Fitting a helical minibinder to a DinB-like domain

This site on a DinB-like domain-containing protein poses a problem of mixed chemistry. Its helices present a long stretch of aliphatic and aromatic side chains, interspersed with charged and polar groups. A binder has to cover the oily surface while leaving the polar groups either a partner or access to water.

Target sequence: MLDSASNNHQRFVRAALDGYYSGPGYEQDRWVLLHGYAELPWELLLARWLSAHLMLEQVVQHIPESRLQAACVVDNAAPVTLQFLIEDYIAHQRHHLAQIILQ

Starting minibinder, 70 residues: DEDDEDDADDAGLTPRERLTRKWLKFLLEMADFVEAILDKNAGKSKDPDLFNAIKRLVKAVKAWLRARLQ

Folding the sequences together gives this model.
Amino acid sequence: MLDSASNNHQRFVRAALDGYYSGPGYEQDRWVLLHGYAELPWELLLARWLSAHLMLEQVVQHIPESRLQAACVVDNAAPVTLQFLIEDYIAHQRHHLAQIILQ
Amino acid sequence: DEDDEDDADDAGLTPRERLTRKWLKFLLEMADFVEAILDKNAGKSKDPDLFNAIKRLVKAVKAWLRARLQ
Repeated sequence: MLDSASNNHQRFVRAALDGYYSGPGYEQDRWVLLHGYAELPWELLLARWLSAHLMLEQVVQHIPESRLQAACVVDNAAPVTLQFLIEDYIAHQRHHLAQIILQ
Repeated sequence: DEDDEDDADDAGLTPRERLTRKWLKFLLEMADFVEAILDKNAGKSKDPDLFNAIKRLVKAVKAWLRARLQ
């Protein structure tokens, strides 16, 4: 979950600043290994997860309206808008939270 | 007002402003979830001072988010 927030932070910022984004959609295993998440206190990981998403919201709040239509290409897939990436991110996160709550 | 939907606060909001409110509501859900996890696992922390500091942080974040949704 932290890797997804970090990747989308880069995507949102670059799309808003440049009016365009194209980049990889996948590097999670190498990212997790580099960060060593298993060695950190679990309560700290939760706090960082929440804080990371607060920063994403700050980015979203400042996106110019004209940049919500910025074309975003992930893994050379068909282009989507920045607005779609943001809405899709929220939907995926809600889905994952619902699964976790079920223990 | 003329619509049957209970979205009067969304009337006149730009797409970005609606997206911002959607994200803020999601953040509050996340904060509630984090607080629930912390409460359920209170006895499993190796650092009680860190645990308590993080609980206080989460409560402050929830209050801040609620204020922004007004």

All structures and outcomes here are computed predictions, and no binding has been measured. The binder lays its first helix along the site, with its second helix alongside. Each round applies edits to the working design, the best one so far.

Round 1 tries R16P/F26E/F33Y/S45N, and the modelled interaction gets weaker. The binder's Arg16 hydrogen-bonds to the backbone of target Gln61 and Ile63 and forms a salt bridge with Glu65; proline does neither. Binder Glu26 gains a salt bridge to target Arg94 but gives up the phenylalanine's contacts with Gln93 and Leu97. Binder Tyr33 loses target Trp49 and Ile100, and binder Asn45 loses the hydrogen bond to target Glu43. Any of these losses could contribute, and the edits are dropped.

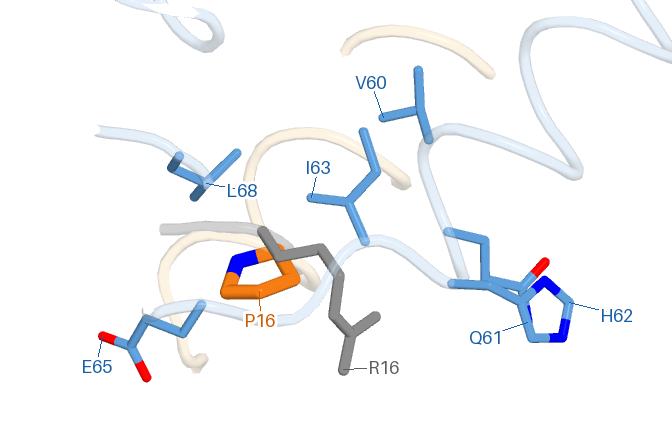
R16P beside target Gln61, Ile63 and Glu65, with the old side chain gray, the new one orange and target residues blue. Each close-up shows one of several predicted models, with close polar atoms joined by dashes; the text follows the consensus of the predictions, so the two can differ.

In round 2, E2D/F51T leaves the modelled interaction essentially unchanged. Binder position 2 has no lasting contact with the target in either form. At binder position 51, threonine trades aromatic packing against target Trp42 for a hydrogen bond to Glu43, apparently an even exchange. The starting sequence remains the working design.

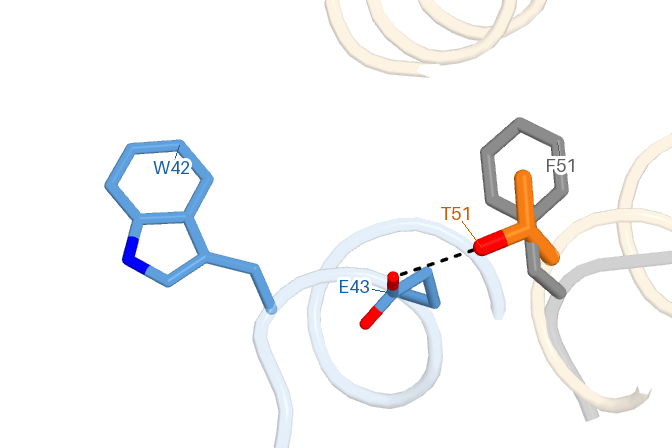
F51T with target Trp42 and Glu43.

Round 3 brings E2D/D7S/M30L/A36M, and the modelled interaction gets stronger. Binder Leu30 keeps methionine's contacts with target Trp49 and His53 and reaches Leu97 in place of target Leu50. Leucine is branched and less flexible, so it may fill this hydrophobic patch at a lower cost in lost motion. Binder Met36 only grazes target Ile101, and the two loop edits make no steady contact. That makes M30L the likeliest contributor, although it is not tested alone. All four edits enter the working design.

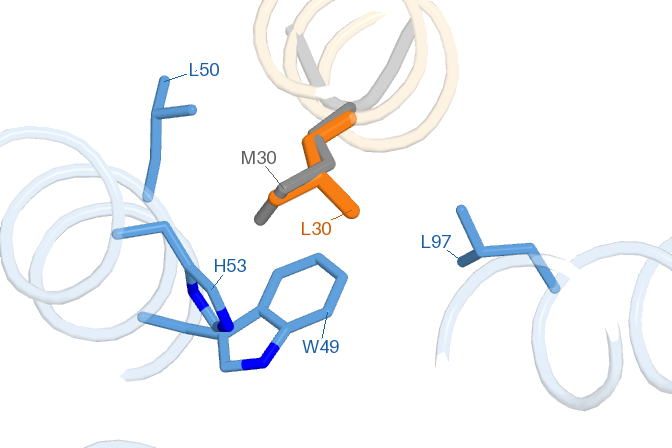
M30L among target Trp49, Leu50, His53 and Leu97.

With L19H/K46H in round 4, the modelled interaction becomes much weaker. The binder can no longer be placed reliably, so its new contacts are unknown. In the working design, Leu19 rests against target Val60, Ile86 and Glu87, whereas binder Lys46 only brushes target Glu43. A polar imidazole in leucine's largely hydrophobic seat is the more plausible cause. Neither edit is kept.

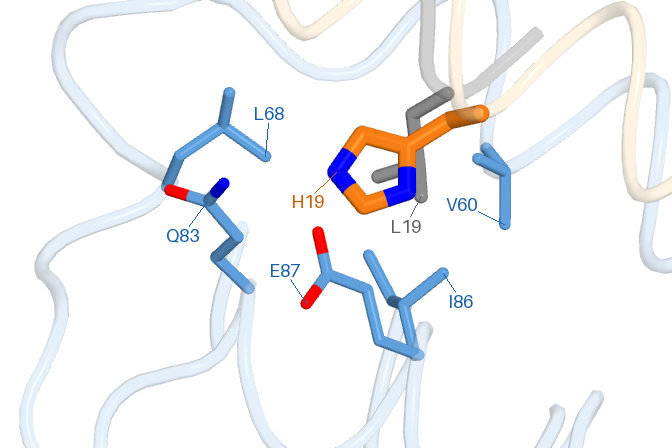
L19H with target Val60, Ile86 and Glu87.

R16Y/E29D, in round 5, weakens the modelled interaction sharply and is discarded. Binder Tyr16 retains the hydrogen bond to the backbone of target Gln61, but the bonds to Ile63 and Glu65 disappear, as does the one from binder Thr14 to target Glu65. Binder Asp29 preserves the salt bridge with target Arg94. Suspicion therefore falls on the tyrosine, whose hydroxyl cannot replace the multiple donors of arginine.

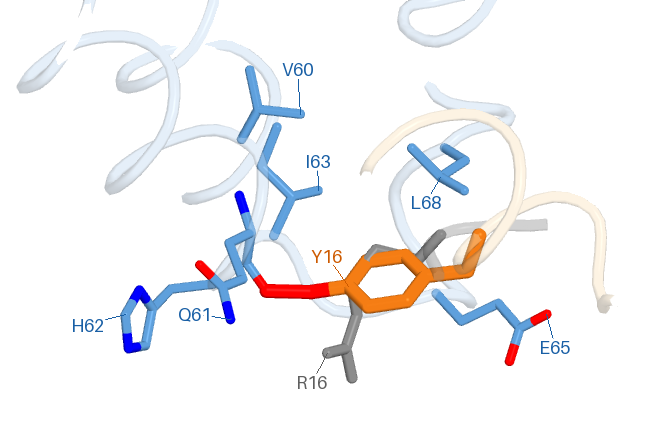
R16Y beside target Gln61, Ile63, Glu65 and Leu68.

Round 6 tests L38I/L57Y, with little change in the modelled interaction. Binder Leu38 lies against target Trp42, Glu43 and Leu46, while isoleucine only skims Trp42 and Leu46. On the second helix, binder Tyr57 meets target Ala47 and hydrogen-bonds to Ser51. The gain may offset the loss, or both may matter little. The working design stands.

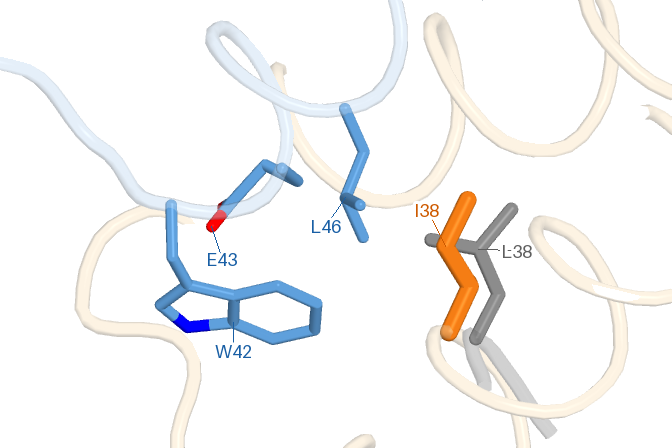
L38I with target Trp42, Glu43 and Leu46.

After R16N/L19F in round 7, the modelled interaction is far weaker. Of arginine's contacts, the short binder Asn16 keeps only a hydrogen bond to the backbone of target Ile63. Binder Phe19 adds target Leu68 and Gln83 to its neighbours, yet binder Thr20, Lys22 and Leu24 all lose contacts. The larger ring may shift this end of the helix just as its polar attachment is reduced. The pair is set aside.

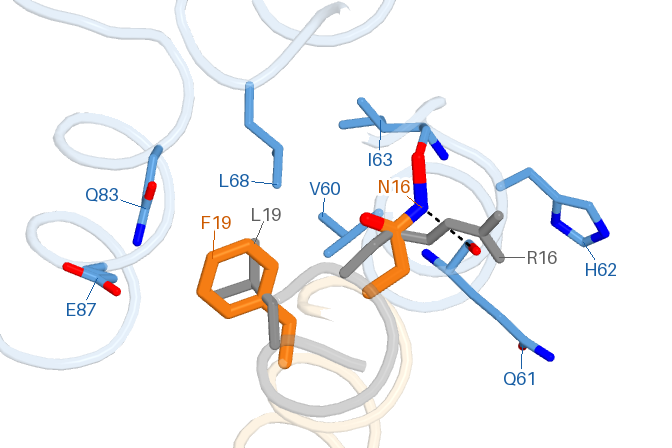
R16N/L19F with target Val60, Gln61, Ile63, Leu68 and Gln83.

Round 8 introduces A31Y/I37L/L50K/L57F, which weakens the modelled interaction. Binder Tyr31 adds a hydrogen bond to the backbone of target Leu50, binder Leu37 still meets target Leu46, and binder Phe57 hardly reaches target Ser51. Lysine at the binder's own position 50 loses leucine's contact with target Pro41, and binder Leu38 and Phe51 also shed contacts nearby. Looser packing at this end may outweigh the new bond. None of the edits is retained.

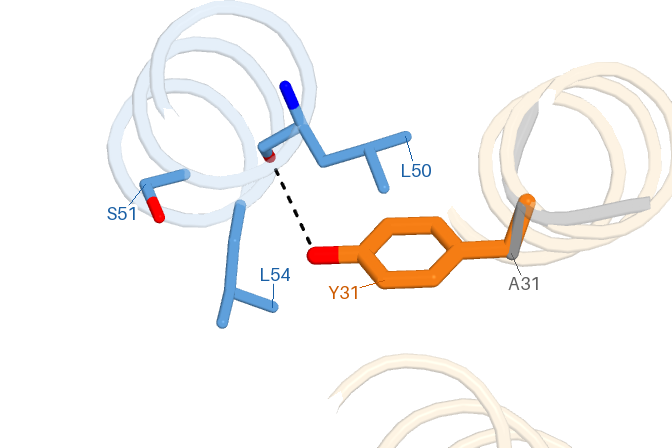
A31Y beside target Leu50, Ser51 and Leu54.

In round 9, R16M/L19W/K44W/V58L makes the modelled interaction much weaker and is rejected. No trustworthy arrangement of the complex emerges, so only the old contacts offer clues. Binder Lys44 and Val58 are marginal to the interface, while Arg16 and Leu19 are closely engaged. Methionine cannot supply arginine's side-chain hydrogen bonds, and tryptophan may be too bulky for leucine's place.

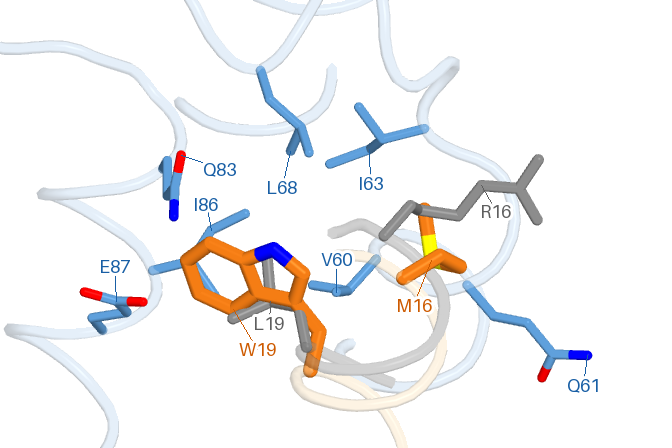
R16M/L19W with target Val60, Gln61, Ile63, Ile86 and Glu87.

Under E29A/N41F in round 10, the modelled interaction holds about level. Binder Ala29 gives up the salt bridge to target Arg94, and binder Phe41 lies against target Trp42 as asparagine does. The salt bridge seems to be worth little, as is common where water competes for the charges. The working design is unchanged.

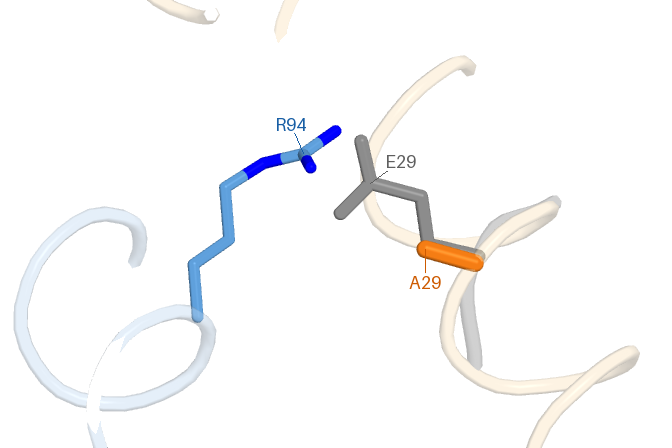
E29A opposite target Arg94.

Round 11 applies L38K/N41L, and the modelled interaction stays much the same. Both new side chains contact target Trp42, although binder Lys38 loses leucine's contacts with target Glu43 and Leu46. Binder Leu50 meanwhile picks up target Glu43 and Leu44. This edge of the interface appears able to rearrange at little cost, but the edits are not adopted.

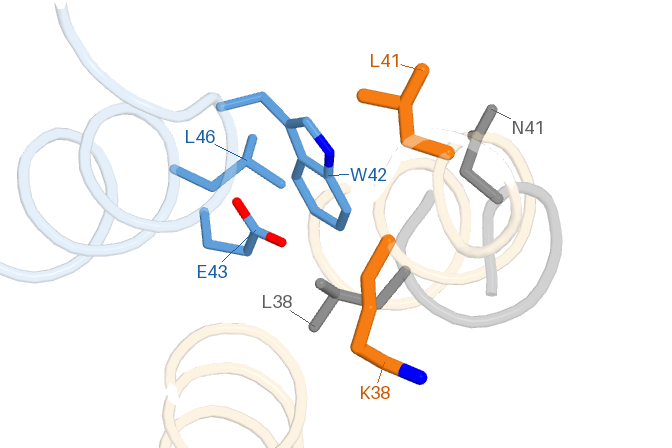
L38K/N41L with target Trp42, Glu43 and Leu46.

E29Q/L38F in round 12 has no appreciable effect on the modelled interaction. Binder Gln29 replaces the salt bridge to target Arg94 with a hydrogen bond, and binder Phe38 covers target Trp42, Glu43 and Leu46 as leucine does. Each substitute seems to do much the same job as its predecessor, and neither is carried forward.

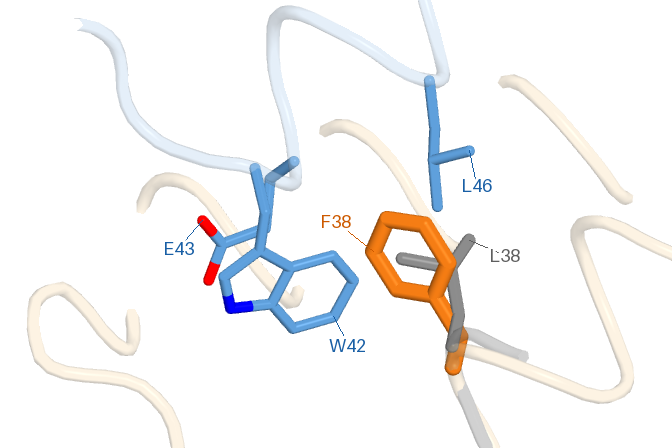
L38F beside target Trp42, Glu43 and Leu46.

Round 13 combines T20Y/W23N/F26Y/K44L, and the modelled interaction weakens greatly. Binder Trp23 sits among target His53, Leu56, Glu57, Val60, Ile86, Tyr89 and Ile90. Asparagine hydrogen-bonds to Glu57 and touches Ile90 but leaves the rest of that pocket. Binder Tyr20 adds contact with target Glu57, binder Tyr26 exchanges target Ile90 for Leu97, and binder Leu44 stays peripheral. Loss of the indole's broad packing is the most likely cause, though not an isolated one. The set is dropped.

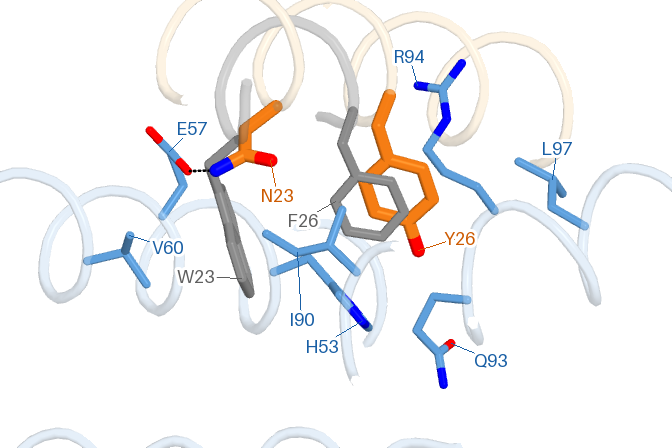
W23N/F26Y among target His53, Glu57, Val60, Ile90 and Leu97.

With T14G/L19F/W23H/V34A, round 14 yields a weaker modelled interaction. Binder His23 hydrogen-bonds to target Glu57 and contacts Val60 and Ile90, filling only part of the tryptophan's pocket. The other edits also remove contacts: binder Gly14 loses target Glu65, binder Phe19 keeps only target Val60, and binder Ala34 loses target Trp49. Histidine's ring may explain why the decline is smaller than with asparagine, but the accompanying edits differ. The working design stays as it is.

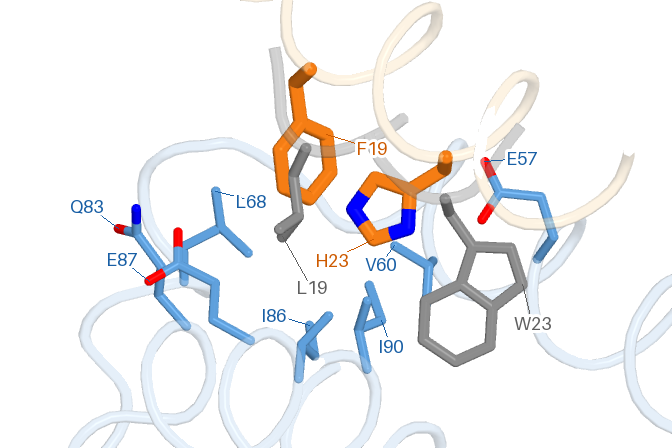
L19F/W23H with target Glu57, Val60, Ile86 and Ile90.

Round 15 tries F33V/I54V, and the modelled interaction gets much stronger. Binder Val33 keeps target Leu97, Ile100 and Ile101 as neighbours while releasing Trp49, and binder Val54 retains isoleucine's contacts with target Glu43 and Ala47. New contacts appear along the first helix, where binder Phe26, Leu30 and Ile37 reach target Leu97, Leu50 and Ile100, respectively. Smaller side chains may let the helix settle more snugly, although the two edits cannot be credited separately. Both join the working design.

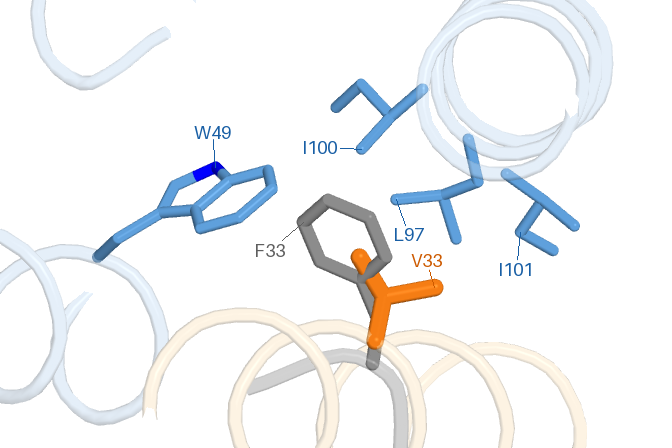
F33V among target Trp49, Leu97, Ile100 and Ile101.

L24E/L38I, in round 16, leaves the modelled interaction weaker. Binder Leu24 lies against target Glu57, so a glutamate there brings two negative charges together. Binder Ile38 keeps target Leu46 but loses Trp42. Since L38I is tolerated in round 6, albeit in a different setting, repulsion is the likelier explanation. Neither edit is taken up.

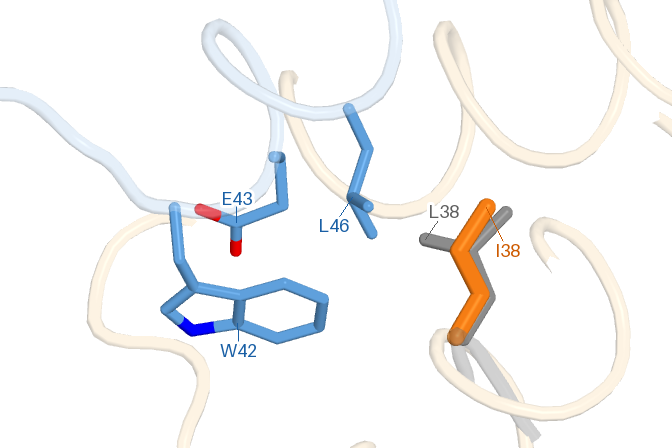
L38I near target Trp42, Glu43 and Leu46.

In round 17, T20V/E29K produces a modelled interaction of about the same strength. Binder Val20 keeps threonine's contact with target Gln61 and adds Val60. Binder Lys29 abandons the salt bridge with target Arg94 and rests against Leu97. Tolerance of even a reversed charge again suggests that this ion pair is dispensable. The working design is retained.

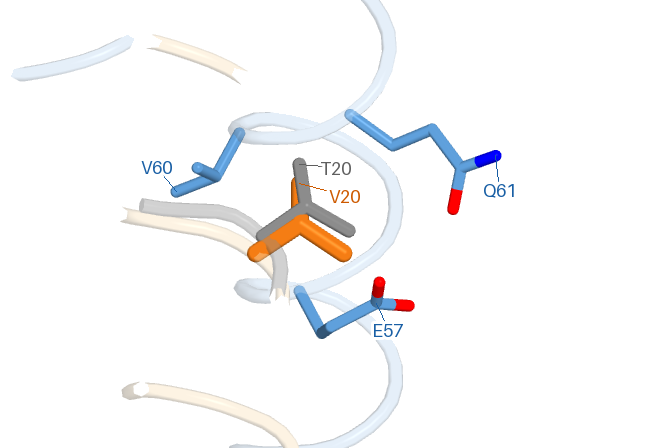
T20V with target Glu57, Val60 and Gln61.

Round 18 tests R16P/L19F/L30Q/V54I, and the modelled interaction becomes far weaker. Binder Pro16 loses all of arginine's hydrogen bonds, and binder Thr14 parts from target Glu65, while binder Phe19 spreads onto target Leu68 and Gln83. Binder Gln30 keeps leucine's neighbours and hydrogen-bonds to target His53 and the Trp49 backbone, which may not repay the cost of removing an amide from water. Restoring binder Ile54 leaves that position's contacts unaltered. The damage cannot be apportioned, and the edits are discarded.

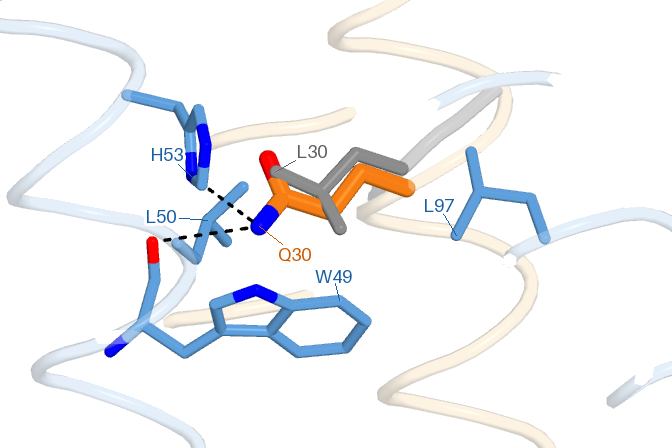
L30Q among target Trp49, Leu50, His53 and Leu97.

The best design overall is the one reached in round 15, carrying E2D/D7S/M30L/F33V/A36M/I54V. Its interface is predicted with confidence, and its modelled interaction is much stronger than that of the start.

Final sequence: DDDDEDSADDAGLTPRERLTRKWLKFLLELADVVEMILDKNAGKSKDPDLFNAVKRLVKAVKAWLRARLQ

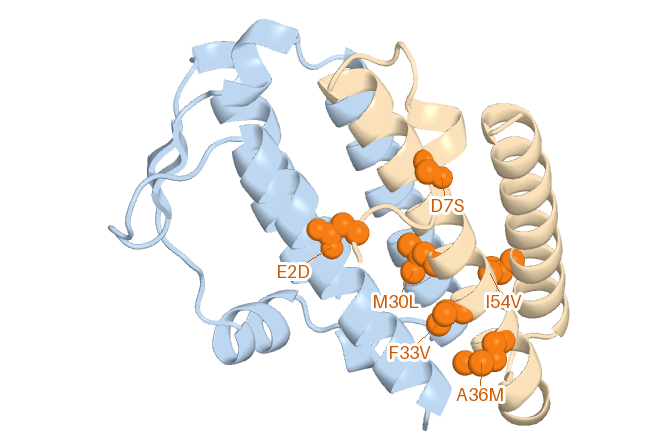
The whole final complex, with the target pale blue, the binder pale orange and the side chains that differ from the start as orange spheres.

For this target, the predictions favor a closely fitted hydrophobic helix face with a polar attachment at one end. On the binder, that means Arg16 donating hydrogen bonds to the target backbone at Gln61 and Ile63, with binder Thr14 engaging target Glu65. Binder Leu19 supplies a medium-sized aliphatic group, Trp23 fills the broad pocket around target Val60, Ile86 and Ile90, and binder Phe26 and Leu27 continue the face. Farther along the binder, the favored combination is compact and aliphatic, with leucine at 30 and valine at 33 and 54. Binder positions 29, 38 and 41 accept varied chemistry.

The predictions disfavor replacing binder Arg16, putting a ring at 19, shrinking Trp23 to a polar residue, or placing an acid at 24 beside target Glu57. Each of these preferences is inferred from edits made in groups. Together they suggest preserving the hydrogen bonds to the target backbone and the close hydrophobic fit before seeking new polar contacts.